# Interface edits to a minibinder against PqqD

The target is coenzyme PQQ synthesis protein D (PqqD) from Bacillota.

Target sequence: MKIKNGFAKRKIADSNIVVPVGRATNDFNGMITLNDSGSFFWDCLTHETTIDKVVEKVISEYDIDTETAKRDIEKFIKMLEDNNLLEK

Starting binder sequence: MSLAKKAKKGSKNSVRGNVFRIPLGNGKEAVMAIIDMDPKKEGEVYYDVREVIKLLEKLEKAVKDDDSEEAKEIKKLAKKMKKILKKLL

Folding the sequences together gives this model.
Amino acid sequence: MKIKNGFAKRKIADSNIVVPVGRATNDFNGMITLNDSGSFFWDCLTHETTIDKVVEKVISEYDIDTETAKRDIEKFIKMLEDNNLLEK
Amino acid sequence: MSLAKKAKKGSKNSVRGNVFRIPLGNGKEAVMAIIDMDPKKEGEVYYDVREVIKLLEKLEKAVKDDDSEEAKEIKKLAKKMKKILKKLL
């Protein structure tokens, strides 16, 4: 799984801004902002990966247990799916 | 974070969206805010249009001297979004 191609992210001051470019504008009509932690989750999903690999990255970065990290990642992935941002 | 500033539903000069918050422990959270430009969708939160326009202007400035094709597309999209949002003012 991964985030669809064509989403550009730029850090501006203390925010991370994501906008669709090219054909991704047909899949998503809007823009996304992320704090630094949200940007970390986004970056974990920009290349083909698995839930278990993302969990490993999250627990190495944050002081949370594996089960909590897995639930949080599943919520983030569901949000991406519901907004047509995820490629399976 | 001026973009995360919410407006009351039905306020003049507001645009709809959603915000997702995932607690990480130690008082930190991951935040993803979606600003939805689809006029037919209902959102759970509303953002101040003027703050969104300011953010788009900052985005244009940040890529002003970037000659990449991605930066050209970012500039094009930012201009389009600002036109739509200015009609709400």

All structures and outcomes here are computed predictions, and none has been confirmed by experiment.

## Ile35Trp

Binder Ile35, on the second strand, pairs its backbone with target Met31 and rests against that residue. With Ile35Trp, the modelled interface deteriorates sharply.

Tryptophan keeps both interactions. Elsewhere, binder Glu73 gains a hydrogen bond to the backbone of target Gly22, while binder Met37 and Lys58 lose contact with target Gly30 and Ile12, respectively. The bulky ring may be displacing the surrounding binder.

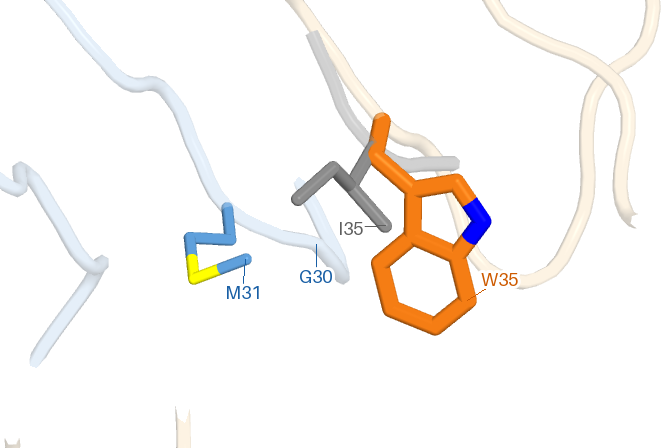
Ile35Trp, with the old side chain in gray, the new one in orange, and target Gly30 and Met31 in blue. The close-ups each come from a single predicted structure, whose polar contacts are dashed; the text goes by what most predictions agree on, which may be fewer bonds.

## Met37Arg

Met37Arg changes a binder loop residue that shares a backbone hydrogen bond with target Asn29 and lies against Asn29 and Gly30. The edit is predicted to destabilize the complex greatly.

Arginine only grazes Asn29, and the backbone bond is gone. A charged side chain probably cannot settle where the nonpolar methionine holds the loop against the target.

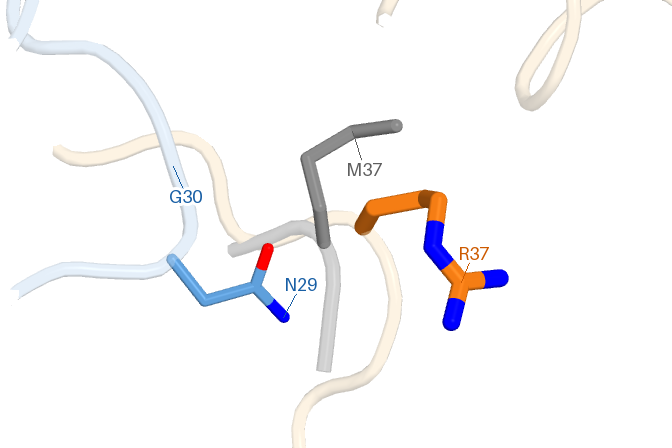
Met37Arg beside target Asn29 and Gly30.

## Glu70Trp

On the binder's second helix, Glu70 touches target Ala8 and forms a salt bridge with target Arg10. The modelled interface deteriorates in the Glu70Trp variant.

The ring reaches target Ala8, Arg10, Ile12 and Val19, but the salt bridge disappears and binder Leu55 leaves target Ile17 and Met31. Broader nonpolar contact apparently does not repay these losses.

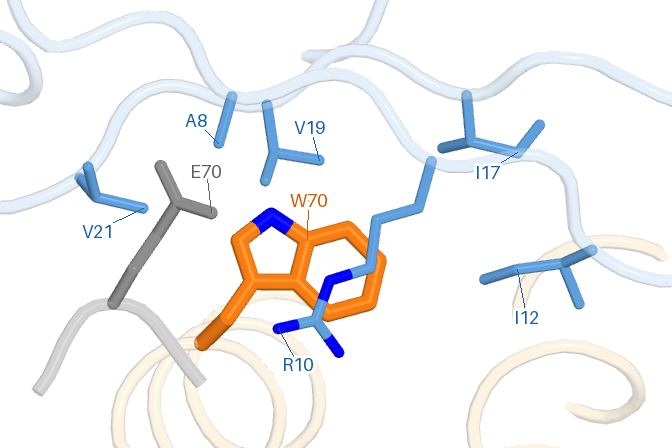
Glu70Trp among target Ala8, Arg10, Ile12 and Val19.

## Val31His

Binder Val31, on the second strand, touches target Asn35 and hydrogen-bonds to it through the backbone. Val31His leaves the modelled interface essentially unchanged, and the starting design remains the parent sequence.

Histidine preserves these interactions, probably because the bonds depend on the strand's backbone more than on its side chain.

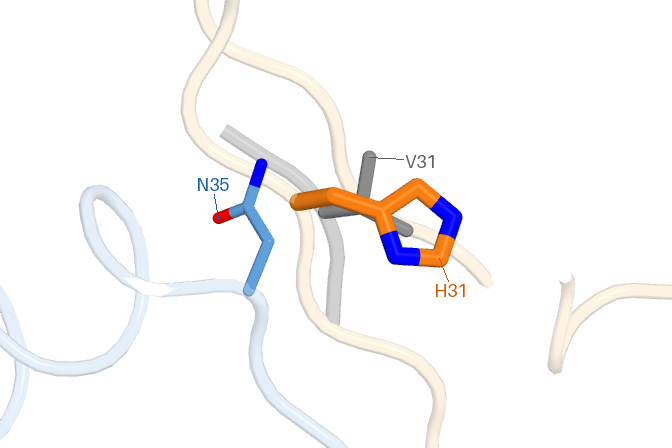
Val31His next to target Asn35.

## Phe20Leu

Phe20Leu replaces a ring on the binder's first strand that leans on target Met79. This edit is predicted to stabilize the complex, and the variant becomes the parent sequence.

Leucine retains Met79 and adds Lys75 and Phe76 on the same target helix, while binder Asn18 also comes against Met79. The smaller, branched side chain seems to fit the helix surface more closely than a flat ring.

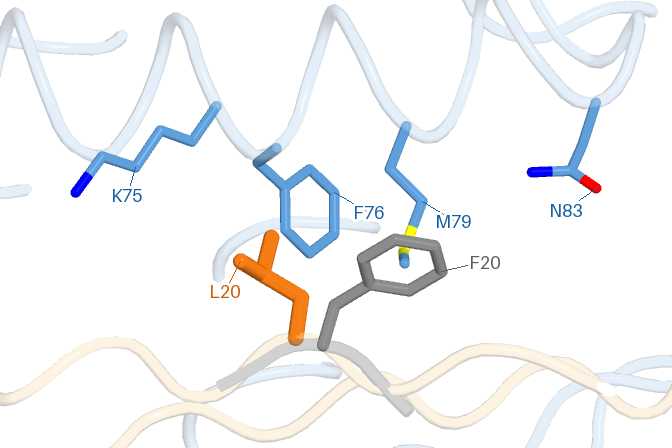
Phe20Leu with target Lys75, Phe76, Met79 and Asn83.

## Ala33Glu

Binder Ala33, on the second strand, pairs backbone to backbone with target Thr33. Predicted stability is about the same with Ala33Glu, so the parent sequence stays.

Glutamate adds a hydrogen bond to Thr33, while binder Asn18 and Met81 lose target Met79 and Met31, respectively. The new bond may be offset by those losses or by competition with water.

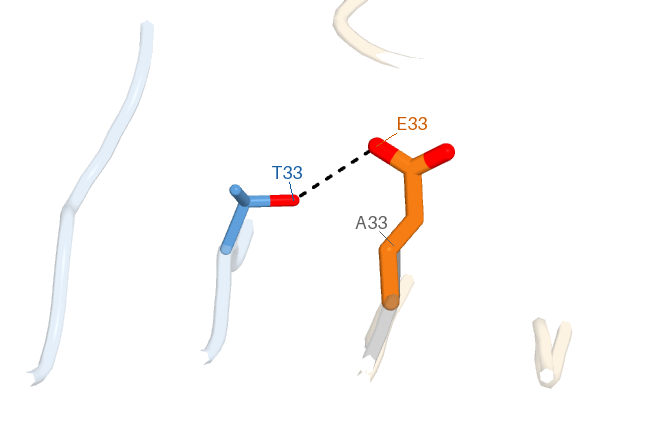
Ala33Glu opposite target Thr33.

## Asp38Ala

Asp38Ala removes a charge from a binder loop residue that only brushes target Asn29. The modelled interface deteriorates severely.

Alanine is just as marginal a neighbour of Asn29, and the only lost contact is between binder Asn18 and target Met79. The contacts do not explain so large an effect.

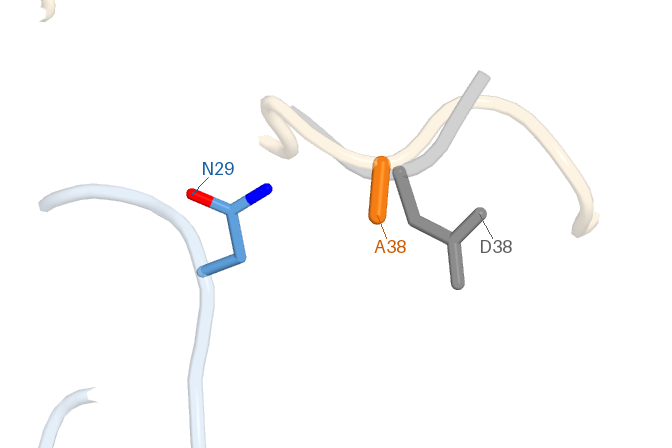
Asp38Ala near target Asn29.

## Ile22Val, Ala30Glu and Ile74Tyr

This variant combines Ile22Val, Ala30Glu and Ile74Tyr. On the binder's strands, Ile22 meets target Phe41, Asp72 and Phe76, and Ala30 meets target Ser37 and Phe41. Binder Ile74, on the second helix, touches target Ala8 and Arg10. Together the edits are predicted to destabilize the complex strongly.

Valine keeps only Asp72, and glutamate trades its packing for a backbone hydrogen bond to target Asn35. Tyrosine spreads further and bonds to the backbone of target Ala8, Arg10 and Ile17. Lost packing around target Phe41 may outweigh those gains, though no edit is isolated.

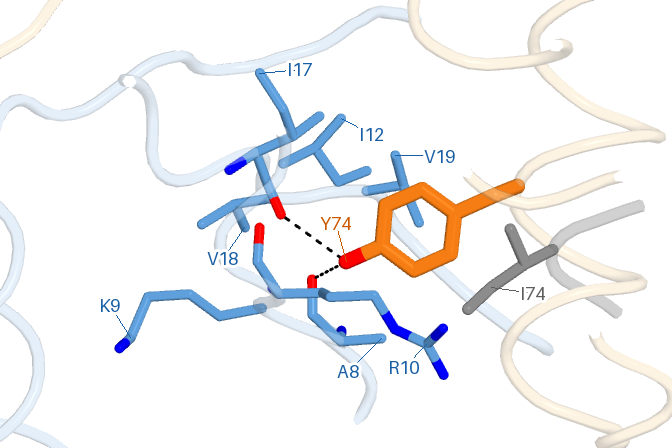
Ile74Tyr among target Ala8, Arg10, Ile12, Ile17 and Val19.

## Glu70Phe

Glu70Phe replaces the binder glutamate that touches target Ala8 and pairs with target Arg10. The modelled interface deteriorates.

Phenylalanine covers target Ala8, Lys9, Arg10, Ile12 and Val19, while binder Ile35 loses its packing against target Met31. Both aromatic replacements give up the salt bridge and disturb other contacts, which suggests that the charge pair is worth more here than extra coverage.

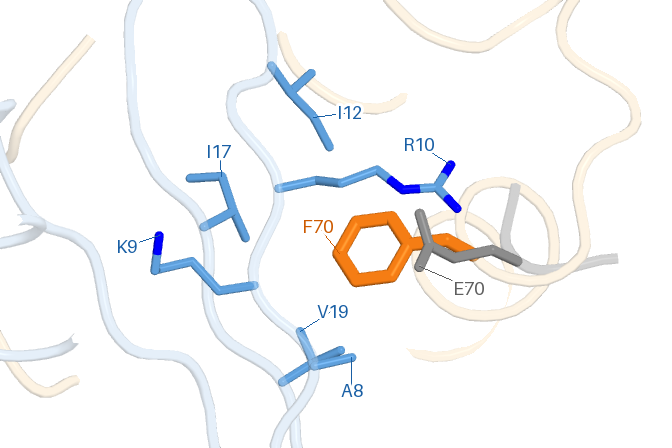
Glu70Phe near target Ala8, Lys9, Arg10, Ile12 and Val19, with the old binder laid onto the new pose.

## Val31Met

Val31Met alters the binder strand residue that touches target Asn35 and bonds to it through the backbone. There is no appreciable change in predicted stability, and the edit is not kept.

Methionine makes the same contacts as valine and histidine, again suggesting a position tolerant of different side chains.

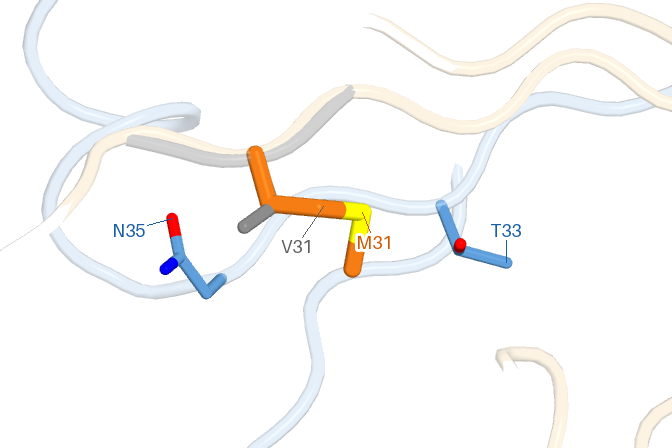
Val31Met with target Thr33 and Asn35.

## Leu59Met

Binder Leu59, on the first helix, sits against target Arg10 and Ile12. Leu59Met is predicted to destabilize the complex.

Methionine keeps Ile12 and reaches target Ile17 and Val19 but leaves Arg10. Leucine's branched shape may be better at spanning Arg10 and Ile12, and a more flexible chain generally costs more to hold in place.

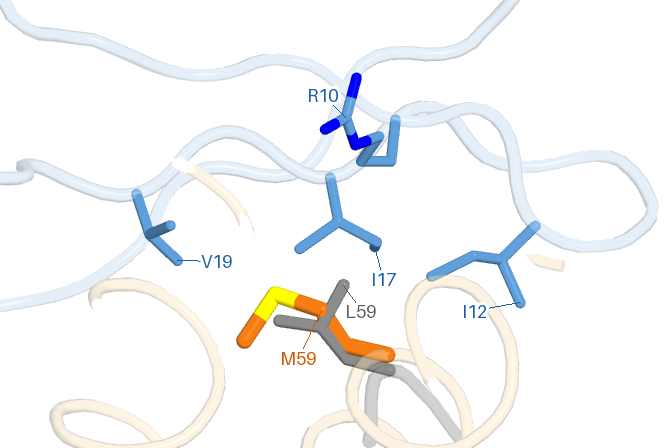
Leu59Met among target Arg10, Ile12, Ile17 and Val19.

## Lys58Arg

In the parent sequence, Lys58 on the first helix has only glancing contact with target Ile12. The modelled interface holds about steady with Lys58Arg, which is not carried forward.

Arginine lies more fully against Ile12, and binder Met1 reaches target Thr33. The charge is conserved, and these contacts may be too peripheral to matter.

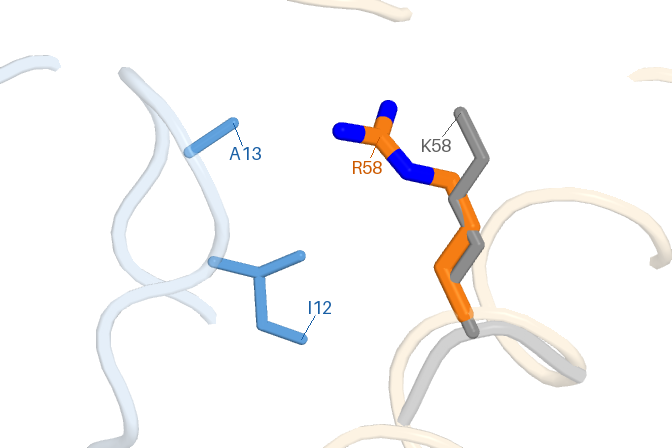
Lys58Arg beside target Ile12 and Ala13.

## Leu24Phe, Ala30Arg and Glu70Arg

Leu24Phe, Ala30Arg and Glu70Arg come together. Binder Leu24, on the first strand, touches target Phe41 and Tyr62, binder Ala30 touches target Ser37 and Phe41, and binder Glu70 pairs with target Arg10. The variant is predicted to destabilize the complex severely.

The binder cannot be placed reliably, so its new contacts are unknown. Arginine could crowd the space at position 30 or repel target Arg10 from position 70, but neither idea is tested separately.

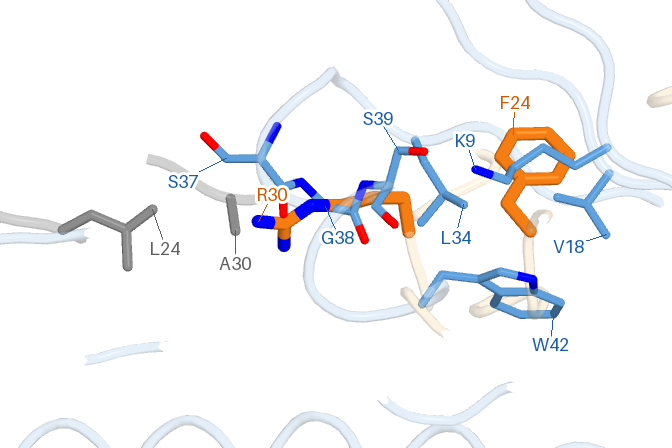
Leu24Phe and Ala30Arg, with the variant laid onto the earlier design's pose near target Leu34, Ser37, Gly38 and Trp42.

## Ile35Gln, Asp36Glu and Asp66Trp

This variant carries Ile35Gln, Asp36Glu and Asp66Trp. Binder Ile35 rests on target Met31, its strand neighbour Asp36 skims target Asn29, and binder loop residue Asp66 forms a salt bridge with target Arg10. A large deterioration of the modelled interface follows.

Glutamine keeps the backbone bond to Met31 without the packing, and glutamate makes only faint contacts. Tryptophan lies on Arg10 with no salt bridge, while binder Val63 and Ile74 lose that arginine. Disruption at either Met31 or Arg10 could be responsible.

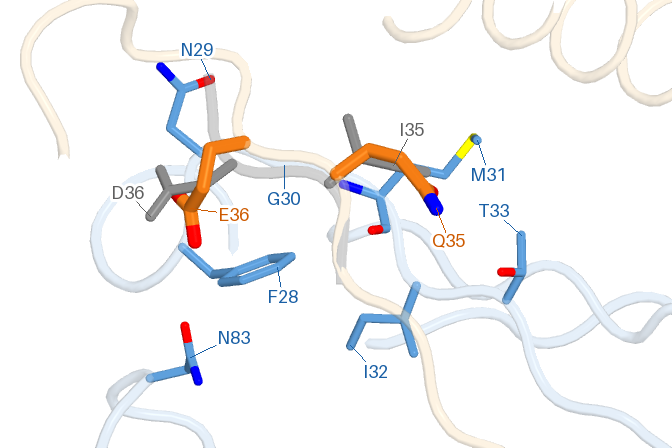
Ile35Gln and Asp36Glu with target Phe28, Asn29, Gly30, Met31 and Asn83.

## Val31Ser, Asp36Ser and Leu59Glu

Val31Ser, Asp36Ser and Leu59Glu change binder residues that, respectively, touch target Asn35, graze target Asn29 and span target Arg10 and Ile12. The modelled interface deteriorates greatly.

Binder Ser31 keeps the backbone bonds but loses the packing, and Ser36 stays marginal. Glutamate gains a salt bridge to Arg10 and leaves Ile12. A charge may be costly beside this nonpolar patch, although the serines could also contribute.

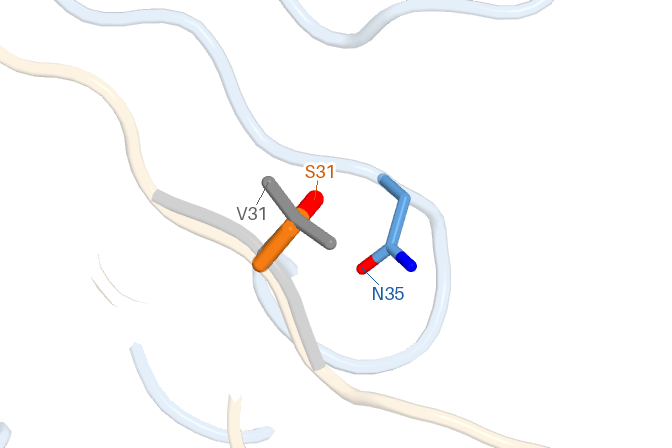
Val31Ser next to target Asn35.

## Leu20Glu, Ile22Ser and Leu24Phe

Leu20Glu, Ile22Ser and Leu24Phe all fall on the binder's first strand, where the old residues together cover target Phe41, Tyr62, Asp72, Lys75, Phe76 and Met79. The combination is predicted to destabilize the complex strongly.

Glutamate and serine both lose Phe76, and serine also loses Phe41 while bonding to the backbone of Asp72. Phenylalanine adds target Ser37 and Ile64. Polar side chains facing aromatic surface are a plausible cause, but the effects cannot be separated.

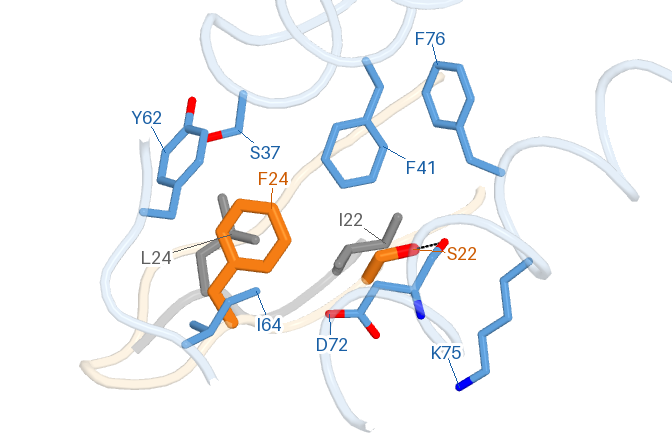
Leu24Phe and Ile22Ser among target Ser37, Phe41, Tyr62, Ile64, Asp72 and Phe76.

## Ala30Asn, Met37Gln and Leu55Tyr

The edits here are Ala30Asn, Met37Gln and Leu55Tyr. Binder Ala30 meets target Ser37 and Phe41, binder Met37 holds target Asn29 and Gly30, and binder Leu55, on the first helix, touches target Ile17 and Met31. The modelled interface deteriorates sharply.

Asparagine adds a bond to the backbone of Ser37, but binder Ile22 and Leu24 lose Phe41. Glutamine hydrogen-bonds to Asn29 without the backbone pairing, and tyrosine exchanges its packing for a bond to target Thr33. Collectively, the new polar bonds seem poor substitutes for the original fit.

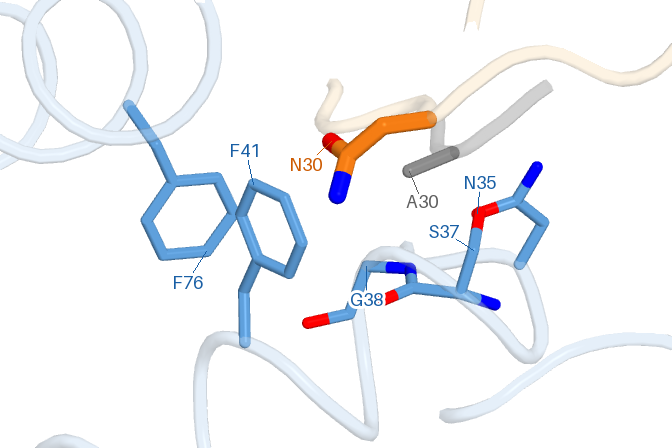
Ala30Asn with target Asn35, Ser37, Gly38, Phe41 and Phe76.

## Gly25Pro, Ala33Glu and Met81Phe

This variant joins Gly25Pro, Ala33Glu and Met81Phe. Binder Gly25, on the first strand, scarcely reaches target Ile64, binder Ala33 pairs with target Thr33, and binder Met81, on the second helix, touches target Gly30 and Met31. The edits are predicted to stabilize the complex, and all enter the parent sequence.

Proline lies against target Asp63 and Ile64, glutamate adds a hydrogen bond to Thr33, and phenylalanine keeps only Gly30. Binder Met37 shifts from target Gly30 to Met31, and binder Leu24 loses target Phe41. Since Ala33Glu alone is neutral, the gain probably involves one or both of the other edits. Proline's added contact and rigidity offer one possible explanation.

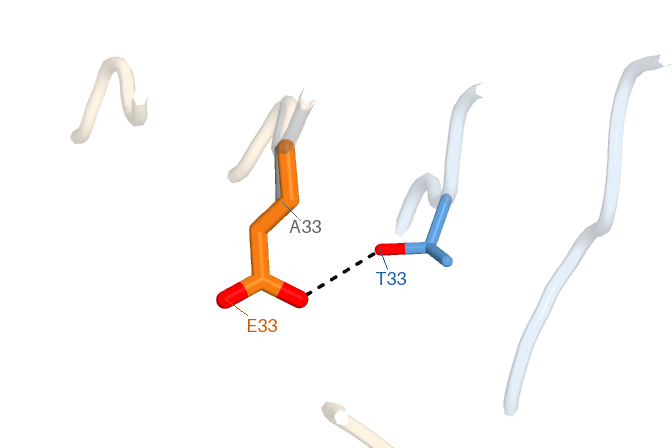
Ala33Glu beside target Thr33.

## The resulting design

The best design overall carries Phe20Leu, Gly25Pro, Ala33Glu and Met81Phe. Its modelled interface improves on the starting one and is predicted with confidence.

Final binder sequence: MSLAKKAKKGSKNSVRGNVLRIPLPNGKEAVMEIIDMDPKKEGEVYYDVREVIKLLEKLEKAVKDDDSEEAKEIKKLAKKFKKILKKLL

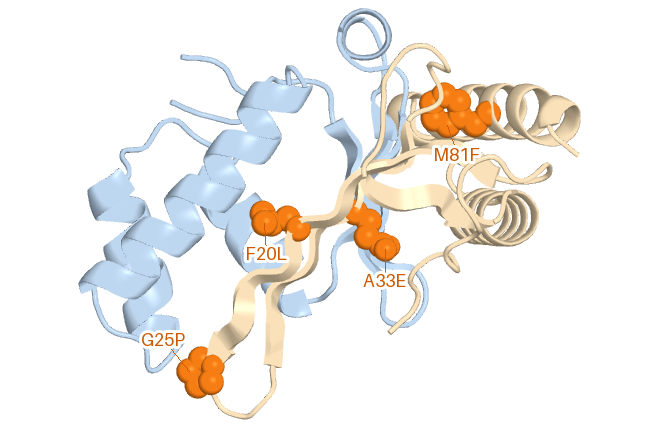
The whole final complex, with the target in pale blue, the binder in pale orange and the side chains that differ from the start as orange spheres.

## What the predictions favor against PqqD

The predictions favor a binder strand whose positions 31, 33 and 35 pair with the backbone of target Asn35, Thr33 and Met31, continued by binder Met37 at target Asn29. Position 31 accepts valine, histidine or methionine, and position 33 alanine or glutamate. Binder Ile35 and Met37 are best kept as medium-sized nonpolar residues. Binder Asp38 also matters, for reasons its contacts do not reveal.

On one side, target Phe41, Phe76 and Met79 appear to prefer aliphatic partners, supplied by binder Leu20, Ile22, a small Ala30 and the unedited Met32. Only the preference for leucine over phenylalanine at position 20 is isolated, and binder Pro25 and Phe81 are supported only in combination. On the other side, the predictions favor binder Leu59 against target Arg10 and Ile12, with acidic partners for Arg10 at position 70 and, less certainly, 66.

The changes to avoid are aromatic rings in place of binder Glu70, great bulk at position 35, arginine at position 37 and, on the evidence of combined edits, polar side chains on the nonpolar patches. Added contacts are not expected to help when they cost the packing, backbone bonds or charge pairs already in place.